Designing a minibinder against a LAGLIDADG homing endonuclease domain protein

The target was a homing endonuclease LAGLIDADG domain-containing protein from Alphaproteobacteria, possibly a single domain of it. Its binding site centred on a helix and the following loop, which displayed hydrophobic side chains among polar ones. The binder was an 83-residue minibinder with four helices.

Target sequence: MARSGLQGPYPLTEKTILNLVVNALDWSSAAVFALGDVKEKKFLIRRVGHADGDLANELKHYLGQYGAFRFRFYRSTRTAYNKECRLYHQFNPKDNAKHPTKPKNTKFTCPEPFCVLSE

Starting binder: QHPSLPDLLSGKEEDARRQGLANLTIAEAEEMFAKPEEFRAKFRKLLALFAPAFSDAEMADLERRLMANYYEQKAEFERRQQQ

Computed backbone of the complex, before any changes:
């Protein structure tokens, strides 16, 4: 099974979000998340995304839609966007209708060498 | 069969505490640690988004634990800056 490099999986609940995400001192850093369900003790990724400083609020939008999540904080919005793109190409998550959108006011491009969708 | 929520959270809070500065620059950490009441206020705003899910006592406990971690990491940060 390919690995995402994210922490988890954890149940997607308000309590888990607060105890794991906002209790870290870097809770406002850039982050990447993967959403999905645990089936037969495997985390099945259905959506990936990023947060630009408000991971807990972003995860809250998906309460009730997924059973579990994985996440990781990153030092910069650049590294978070790059990771989101890598996960998108690696897992082809079915709920992502399109390629990750670059953060506003940036010139970031997808780091995957054969990606034709980032332009 | 399924681990309980306390089992899933056990140990993870300590991992987060140990790694709580991993994604901050020195300048960002200095600013955060210089302004404890601004840090607390930002956390209270975020807690308000989750208020229906937690009692007042649970919210107070989360804030208490966050601020304890904040001051623990501040002390460690200041010790390292003097090395």
């Amino acid at each position: 099974m390919a690995r995402s490099g994210l922490q988890g999986p954890y149940p997607l609940t308000e309590k888990t979000i607060l105890n794991l995400v906002v209790n870290a001192l870097d809770w406002s850093s850039a982050a990447v998340f993967a959403l999905g369900d645990v089936k037969e003790k495997k985390f099945l990724i259905r959506r990936v995304g990023h947060a630009d400083g408000d991971l807990a609020n972003e995860l809250k939008h998906y309460l009730g839609q997924y059973g579990a999540f994985r996440f990781r904080f990153y030092r910069s919005t650049r590294t978070a966007y790059n990771k989101e793109c890598r996960l998108y190409h690696q897992f082809n998550p079915k709920d992502n209708a399109k390629h990750p959108t670059k953060p506003k006011n940036t010139k970031f491009t997808c780091p995957e060498p054969f990606c034709v969708l980032s332009e | 069969q399924h681990p309980s929520l306390p089992d899933l959270l056990s140990g993870k809070e300590e991992d987060a505490r140990r790694q709580g500065l991993a994604n901050l620059t020195i300048a960002e950490a200095e600013e955060m640690f210089a302004k404890p009441e601004e840090f607390r206020a930002k956390f209270r705003k975020l807690l308000a988004l989750f208020a229906p899910a937690f009692s007042d006592a649970e919210m107070a406990d989360l804030e208490r634990r966050l601020m304890a971690n904040y001051y623990e990491q501040k002390a460690e940060f200041e010790r390292r800056q003097q090395q």

In the starting model, binder helices 3 and 4 covered target L18 and V22, while helices 2, 3 and 4 surrounded target L25. Helix 1 lay against target Y10 and L20, and the loop after it reached target D26 and R75. All structures and changes in binding described here were predicted, not measured. Each mutant was made from and compared with the baseline, the best design up to that point.

Mutant 1. Q19→L + T25→S + F39→Y was expected to hurt binding. Binder Q19 in helix 1 and T25 in the next loop had only grazed the target, whereas F39 in helix 3 had rested against target L25. Tyrosine may have put a hydroxyl where a nonpolar surface was preferred, but the mutant gave no reliable complex, and the three effects could not be separated.

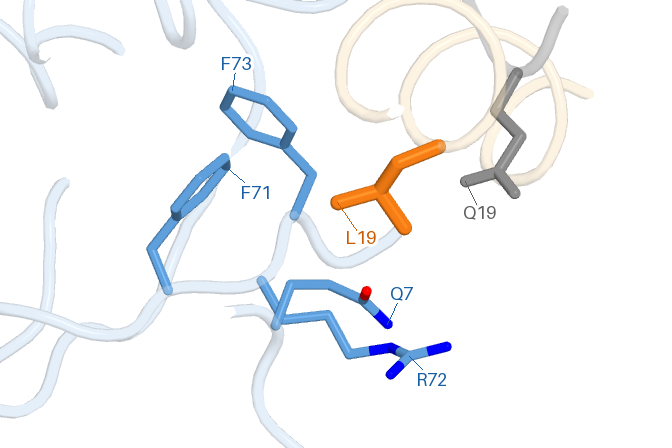
Binder Q19→L, with the old side chain in gray, the new one in orange, and target Q7, F71, R72 and F73 in blue. Here and below, any dashes link polar atoms that lie close in one sampled model; only those that persist from model to model count as bonds in the text.

Mutant 2. E13→Q + N23→D + F43→E was predicted to diminish binding. Binder loop residue N23 had hydrogen-bonded to target D26 and the backbone of target R75. Aspartate lacks the amide donor and could have repelled D26. However, binder F43 in helix 3 had also covered target V22, and E13 in helix 1 had brushed target N19 and N23, so the cause remained open.

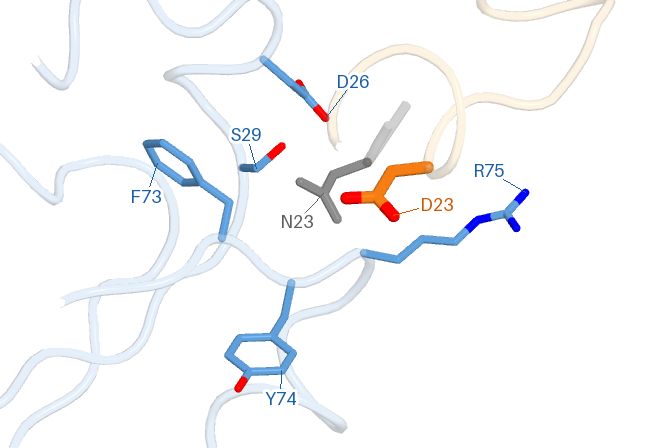
Binder N23→D among target D26, F73, Y74 and R75.

Mutant 3. With F33→Y + N69→I, binding was predicted to diminish. Binder F33 in helix 2 and N69 in helix 4 had both bordered target L25. An added hydroxyl or a branched side chain may have disturbed the fit around that leucine, although no dependable model emerged to show it.

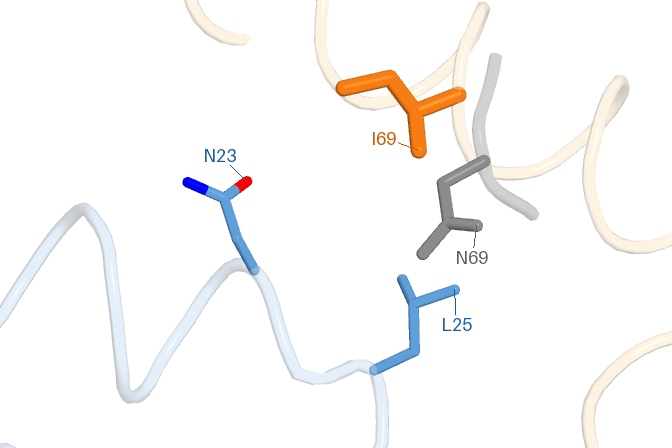
Binder N69→I beside target N23 and L25.

Mutant 4. The pair E13→Q + L24→Q was expected to hurt. Binder L24, in the loop after helix 1, had leaned on target D26, and a polar replacement might have seated that loop less well. The E13 swap, shared with mutant 2, could also have contributed, despite that residue's marginal contacts.

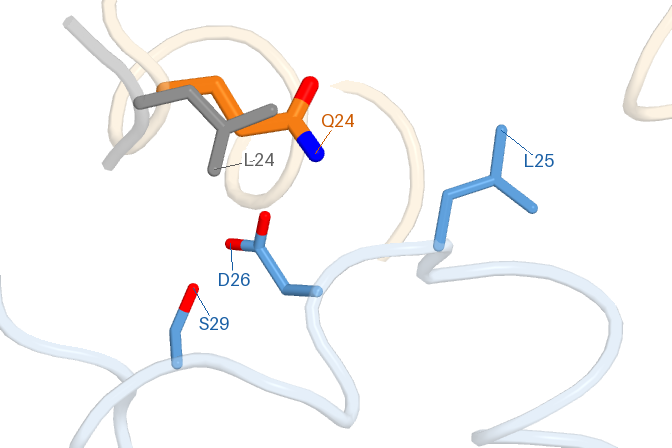
Binder L24→Q near target L25, D26 and S29.

Mutant 5. N23→M + F43→D left predicted binding about the same, and the baseline was kept. Methionine gave up the asparagine's hydrogen bonds but still lay along target F73, Y74 and R75, while aspartate lost the phenylalanine's contact with target V22. Elsewhere, binder Q19 gained a hydrogen bond to the target F73 backbone, and binder L46 and L62 reached target V21 and V22, respectively. Binder L5, L9 and K12 lost contacts, so gains and losses may have cancelled.

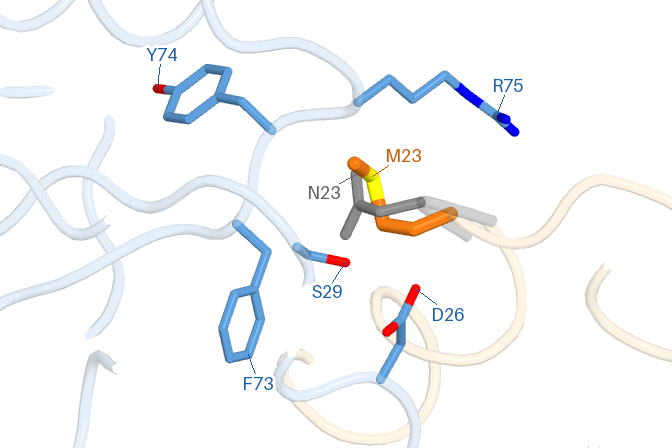
Binder N23→M with target D26, F73, Y74 and R75.

Mutant 6. Q19→N was expected neither to help nor to hurt, and was not retained. Both amides in this helix 1 position only skimmed the surface around target Q7 and D26, so shortening the side chain apparently sacrificed little.

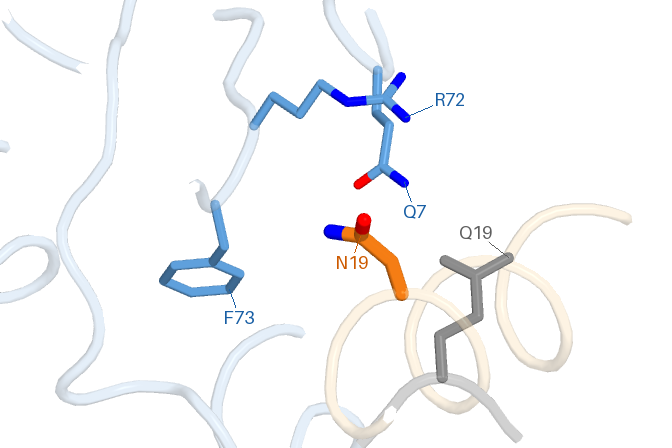
Binder Q19→N near target Q7, R72 and F73.

Mutant 7. The combination E13→N + A22→E + K42→M was predicted to diminish binding. Binder loop residue A22 had hydrogen-bonded through its backbone to target R75, and K42 in helix 3 had lain against target W27. A glutamate near an arginine might seem attractive, but nearby opposite charges do not guarantee a salt bridge. All three swaps altered charge, and none could be singled out.

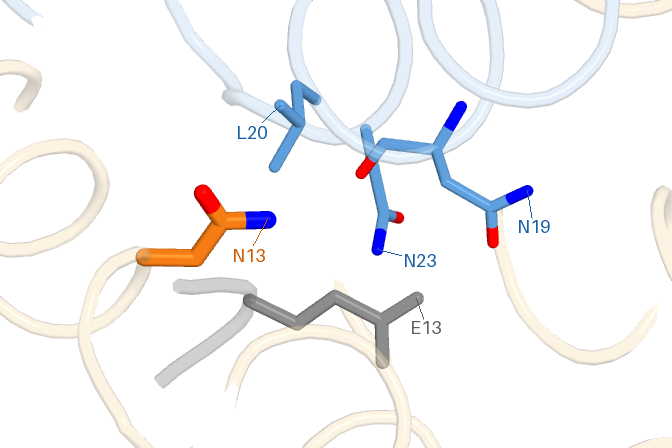
Binder E13→N beside target N19, L20 and N23.

Mutant 8. K42→E + Y70→K was expected to hurt. Lysine's long, positively charged side chain suits an aromatic ring such as target W27, and glutamate was probably a poorer partner. Binder Y70 in helix 4 had made only glancing contact with target L25, though losing its ring might have affected the binder's own fold.

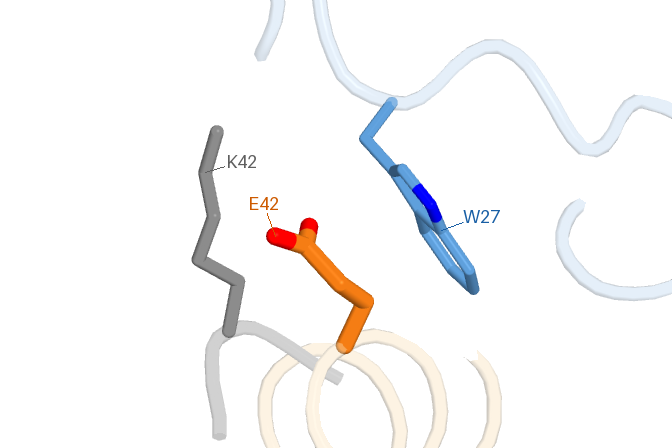
Binder K42→E next to target W27.

Mutant 9. For L46→V + A53→L, both in helix 3, the prediction was diminished binding. Binder L46 had fitted among target V22, W27 and A56, while A53 had touched target E14. Valine has less reach and favors helices less than leucine, and the larger residue at 53 may have been crowded.

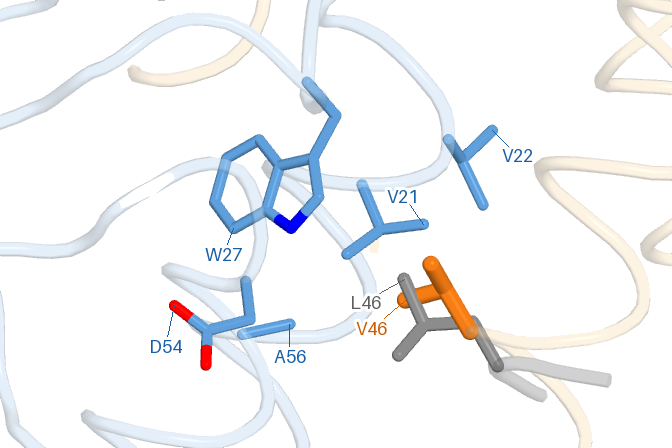
Binder L46→V among target V21, V22, W27 and A56.

Mutant 10. F39→M alone was predicted to diminish binding, and the complex could no longer be modelled reliably. Since methionine is also hydrophobic, the result suggested that the size and rigid shape of the ring mattered beside target L25.

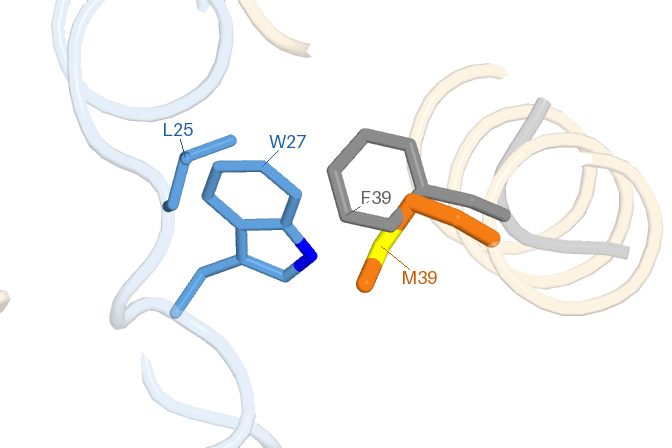
Binder F39→M beside target L25 and W27.

Mutant 11. L5→F + L21→V was predicted to boost binding and became the baseline. In the binder's N-terminal loop, L5 had touched target K15, whereas F5 spread across target Y10, T16, N19 and L20. In helix 1, V21 settled against target L25, which L21 had only brushed. Binder F43 and L66 also reached target W27, and K42 hydrogen-bonded to target S28, although binder L9, K12 and L46 shed contacts. Better nonpolar packing from either swap could have explained the gain.

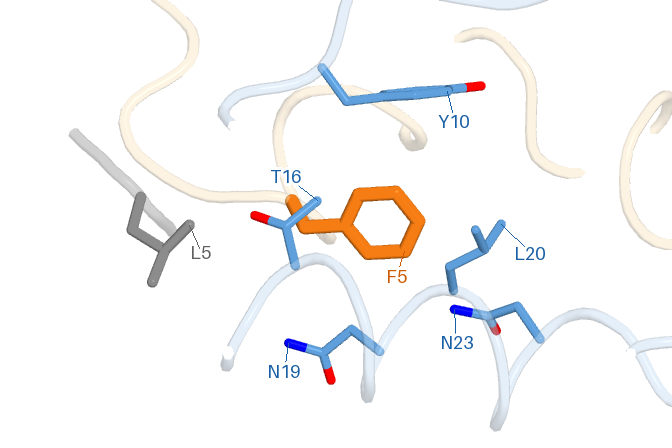
Binder L5→F with target Y10, T16, N19 and L20.

Mutant 12. F39→Q was expected to hurt greatly. In the new baseline, binder F39 contacted both L25 and W27 of the target. A polar amide was probably a poor substitute against these hydrophobic side chains, reinforcing the lesson of the methionine swap.

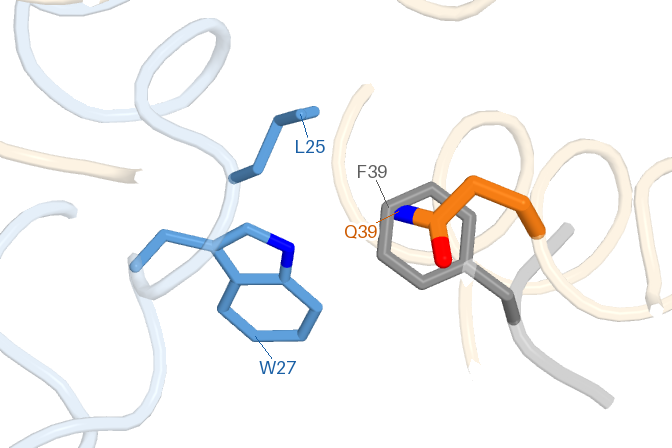
Binder F39→Q beside target L25 and W27.

Mutant 13. L66→F was predicted to diminish binding sharply. Binder L66 in helix 4 had nestled against target V22 and W27. A broad, rigid ring may not have fitted that space, although there was no trustworthy model in which to confirm a clash.

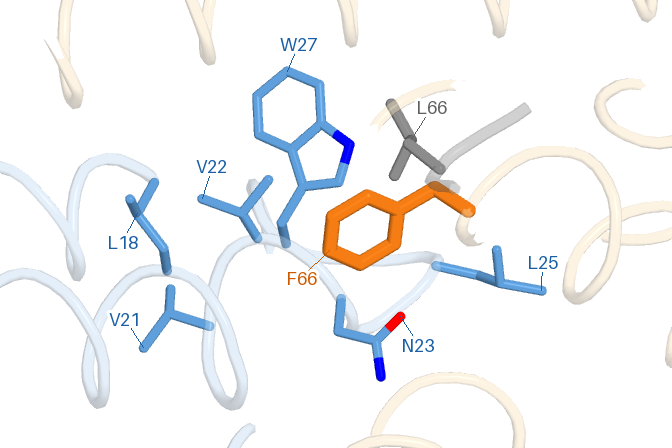
Binder L66→F among target V21, V22, L25 and W27.

Mutant 14. D7→S was expected to help and was carried forward. Neither residue at this position in the binder's N-terminal loop made a lasting contact with the target, so the contacts did not explain the gain.

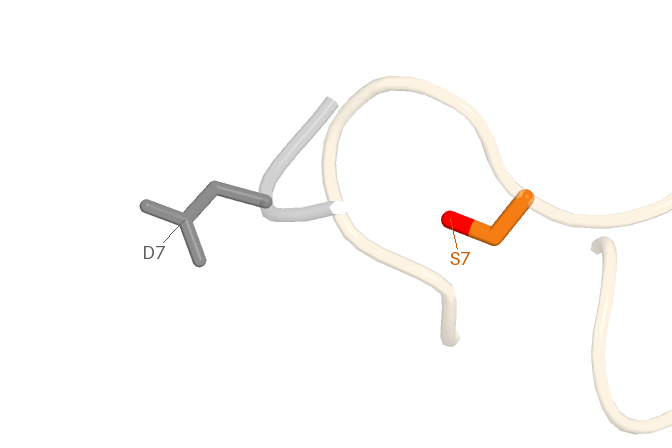
Binder D7→S, with no target residue close enough to be drawn.

Mutant 15. With F39→D + L49→S, binding was predicted to diminish markedly. The first swap introduced a charge where the ring had met target L25 and W27, and the second shortened a helix 3 side chain that had touched target N57. The single swaps at 39 made aspartate the likelier cause, without clearing serine.

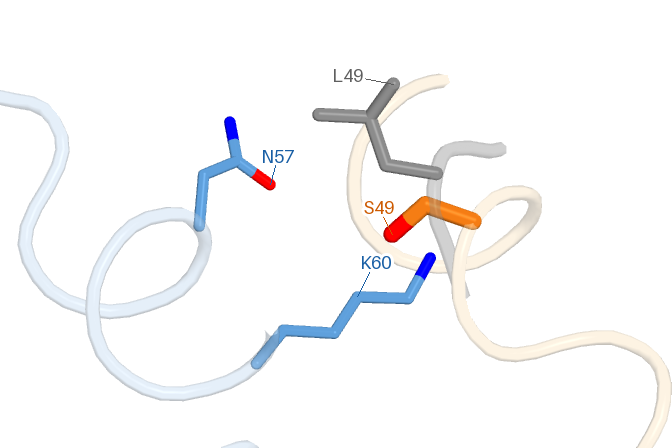
Binder L49→S near target N57 and K60.

Mutant 16. L8→G + K12→L + L66→K was predicted to boost binding greatly and became the baseline. Glycine gave up the contacts of binder loop residue L8 with target Y10 and L20. In helix 1, where K12 had no longer engaged the target, L12 covered those same residues along with target T16 and N19. Binder K66 kept the leucine's contact with target V22, lay against target W27, and hydrogen-bonded to the backbone of target V21, V22 and A24. Unlike phenylalanine, lysine offered a slender chain with a tip able to satisfy carbonyls left exposed at a helix end.

The binder also shifted on the target. Its E13 met target N23 and its D15 hydrogen-bonded to target Y10, while its A22, N23 and F43 lost contacts with target R75, F73 and V22, respectively. The gain belonged to the three swaps together, since none was tested alone.

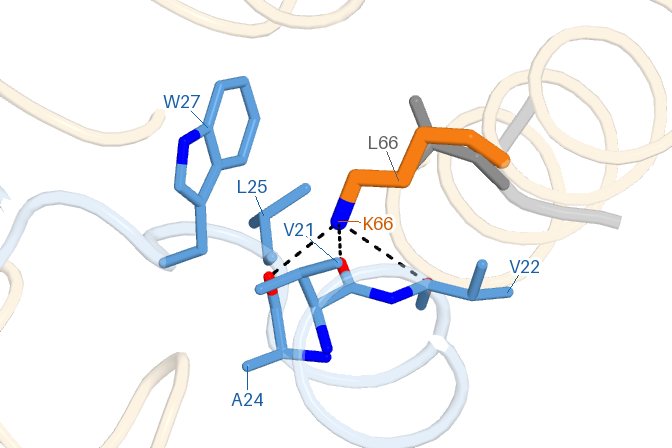
Binder L66→K with target V21, V22, A24 and W27.

The best design was mutant 16, which carried L5→F + D7→S + L8→G + K12→L + L21→V + L66→K and was predicted to bind far better than the starting design.

Final binder: QHPSFPSGLSGLEEDARRQGVANLTIAEAEEMFAKPEEFRAKFRKLLALFAPAFSDAEMADLERRKMANYYEQKAEFERRQQQ

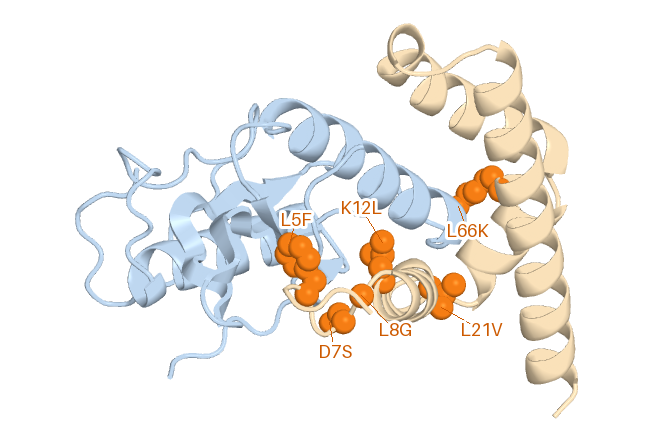
The final complex, with the target in pale blue, the binder in pale orange, and side chains that differ from the start as orange spheres.

The predictions favored a binder that enclosed target L25 and W27 in nonpolar side chains. Binder F39 had the clearest support, joined by V21, M32 and F33 around the leucine and by F43 and L46 at the tryptophan. Binder F50 and F54, never varied, covered target L18, while an aromatic residue at 5 and a leucine at 12 covered target Y10. Polar contacts completed the final model: a lysine at binder 66 met the backbone at the end of the target helix, and binder D15, Q19, E28 and K42 engaged target Y10, F73, R75 and S28, respectively. Serine was preferred to aspartate at binder 7, for reasons unknown.

The predictions argued most directly against replacing binder F39 or putting phenylalanine at 66. Swaps at binder E13, K42 and L46 also warranted caution, though these were only tested in combination.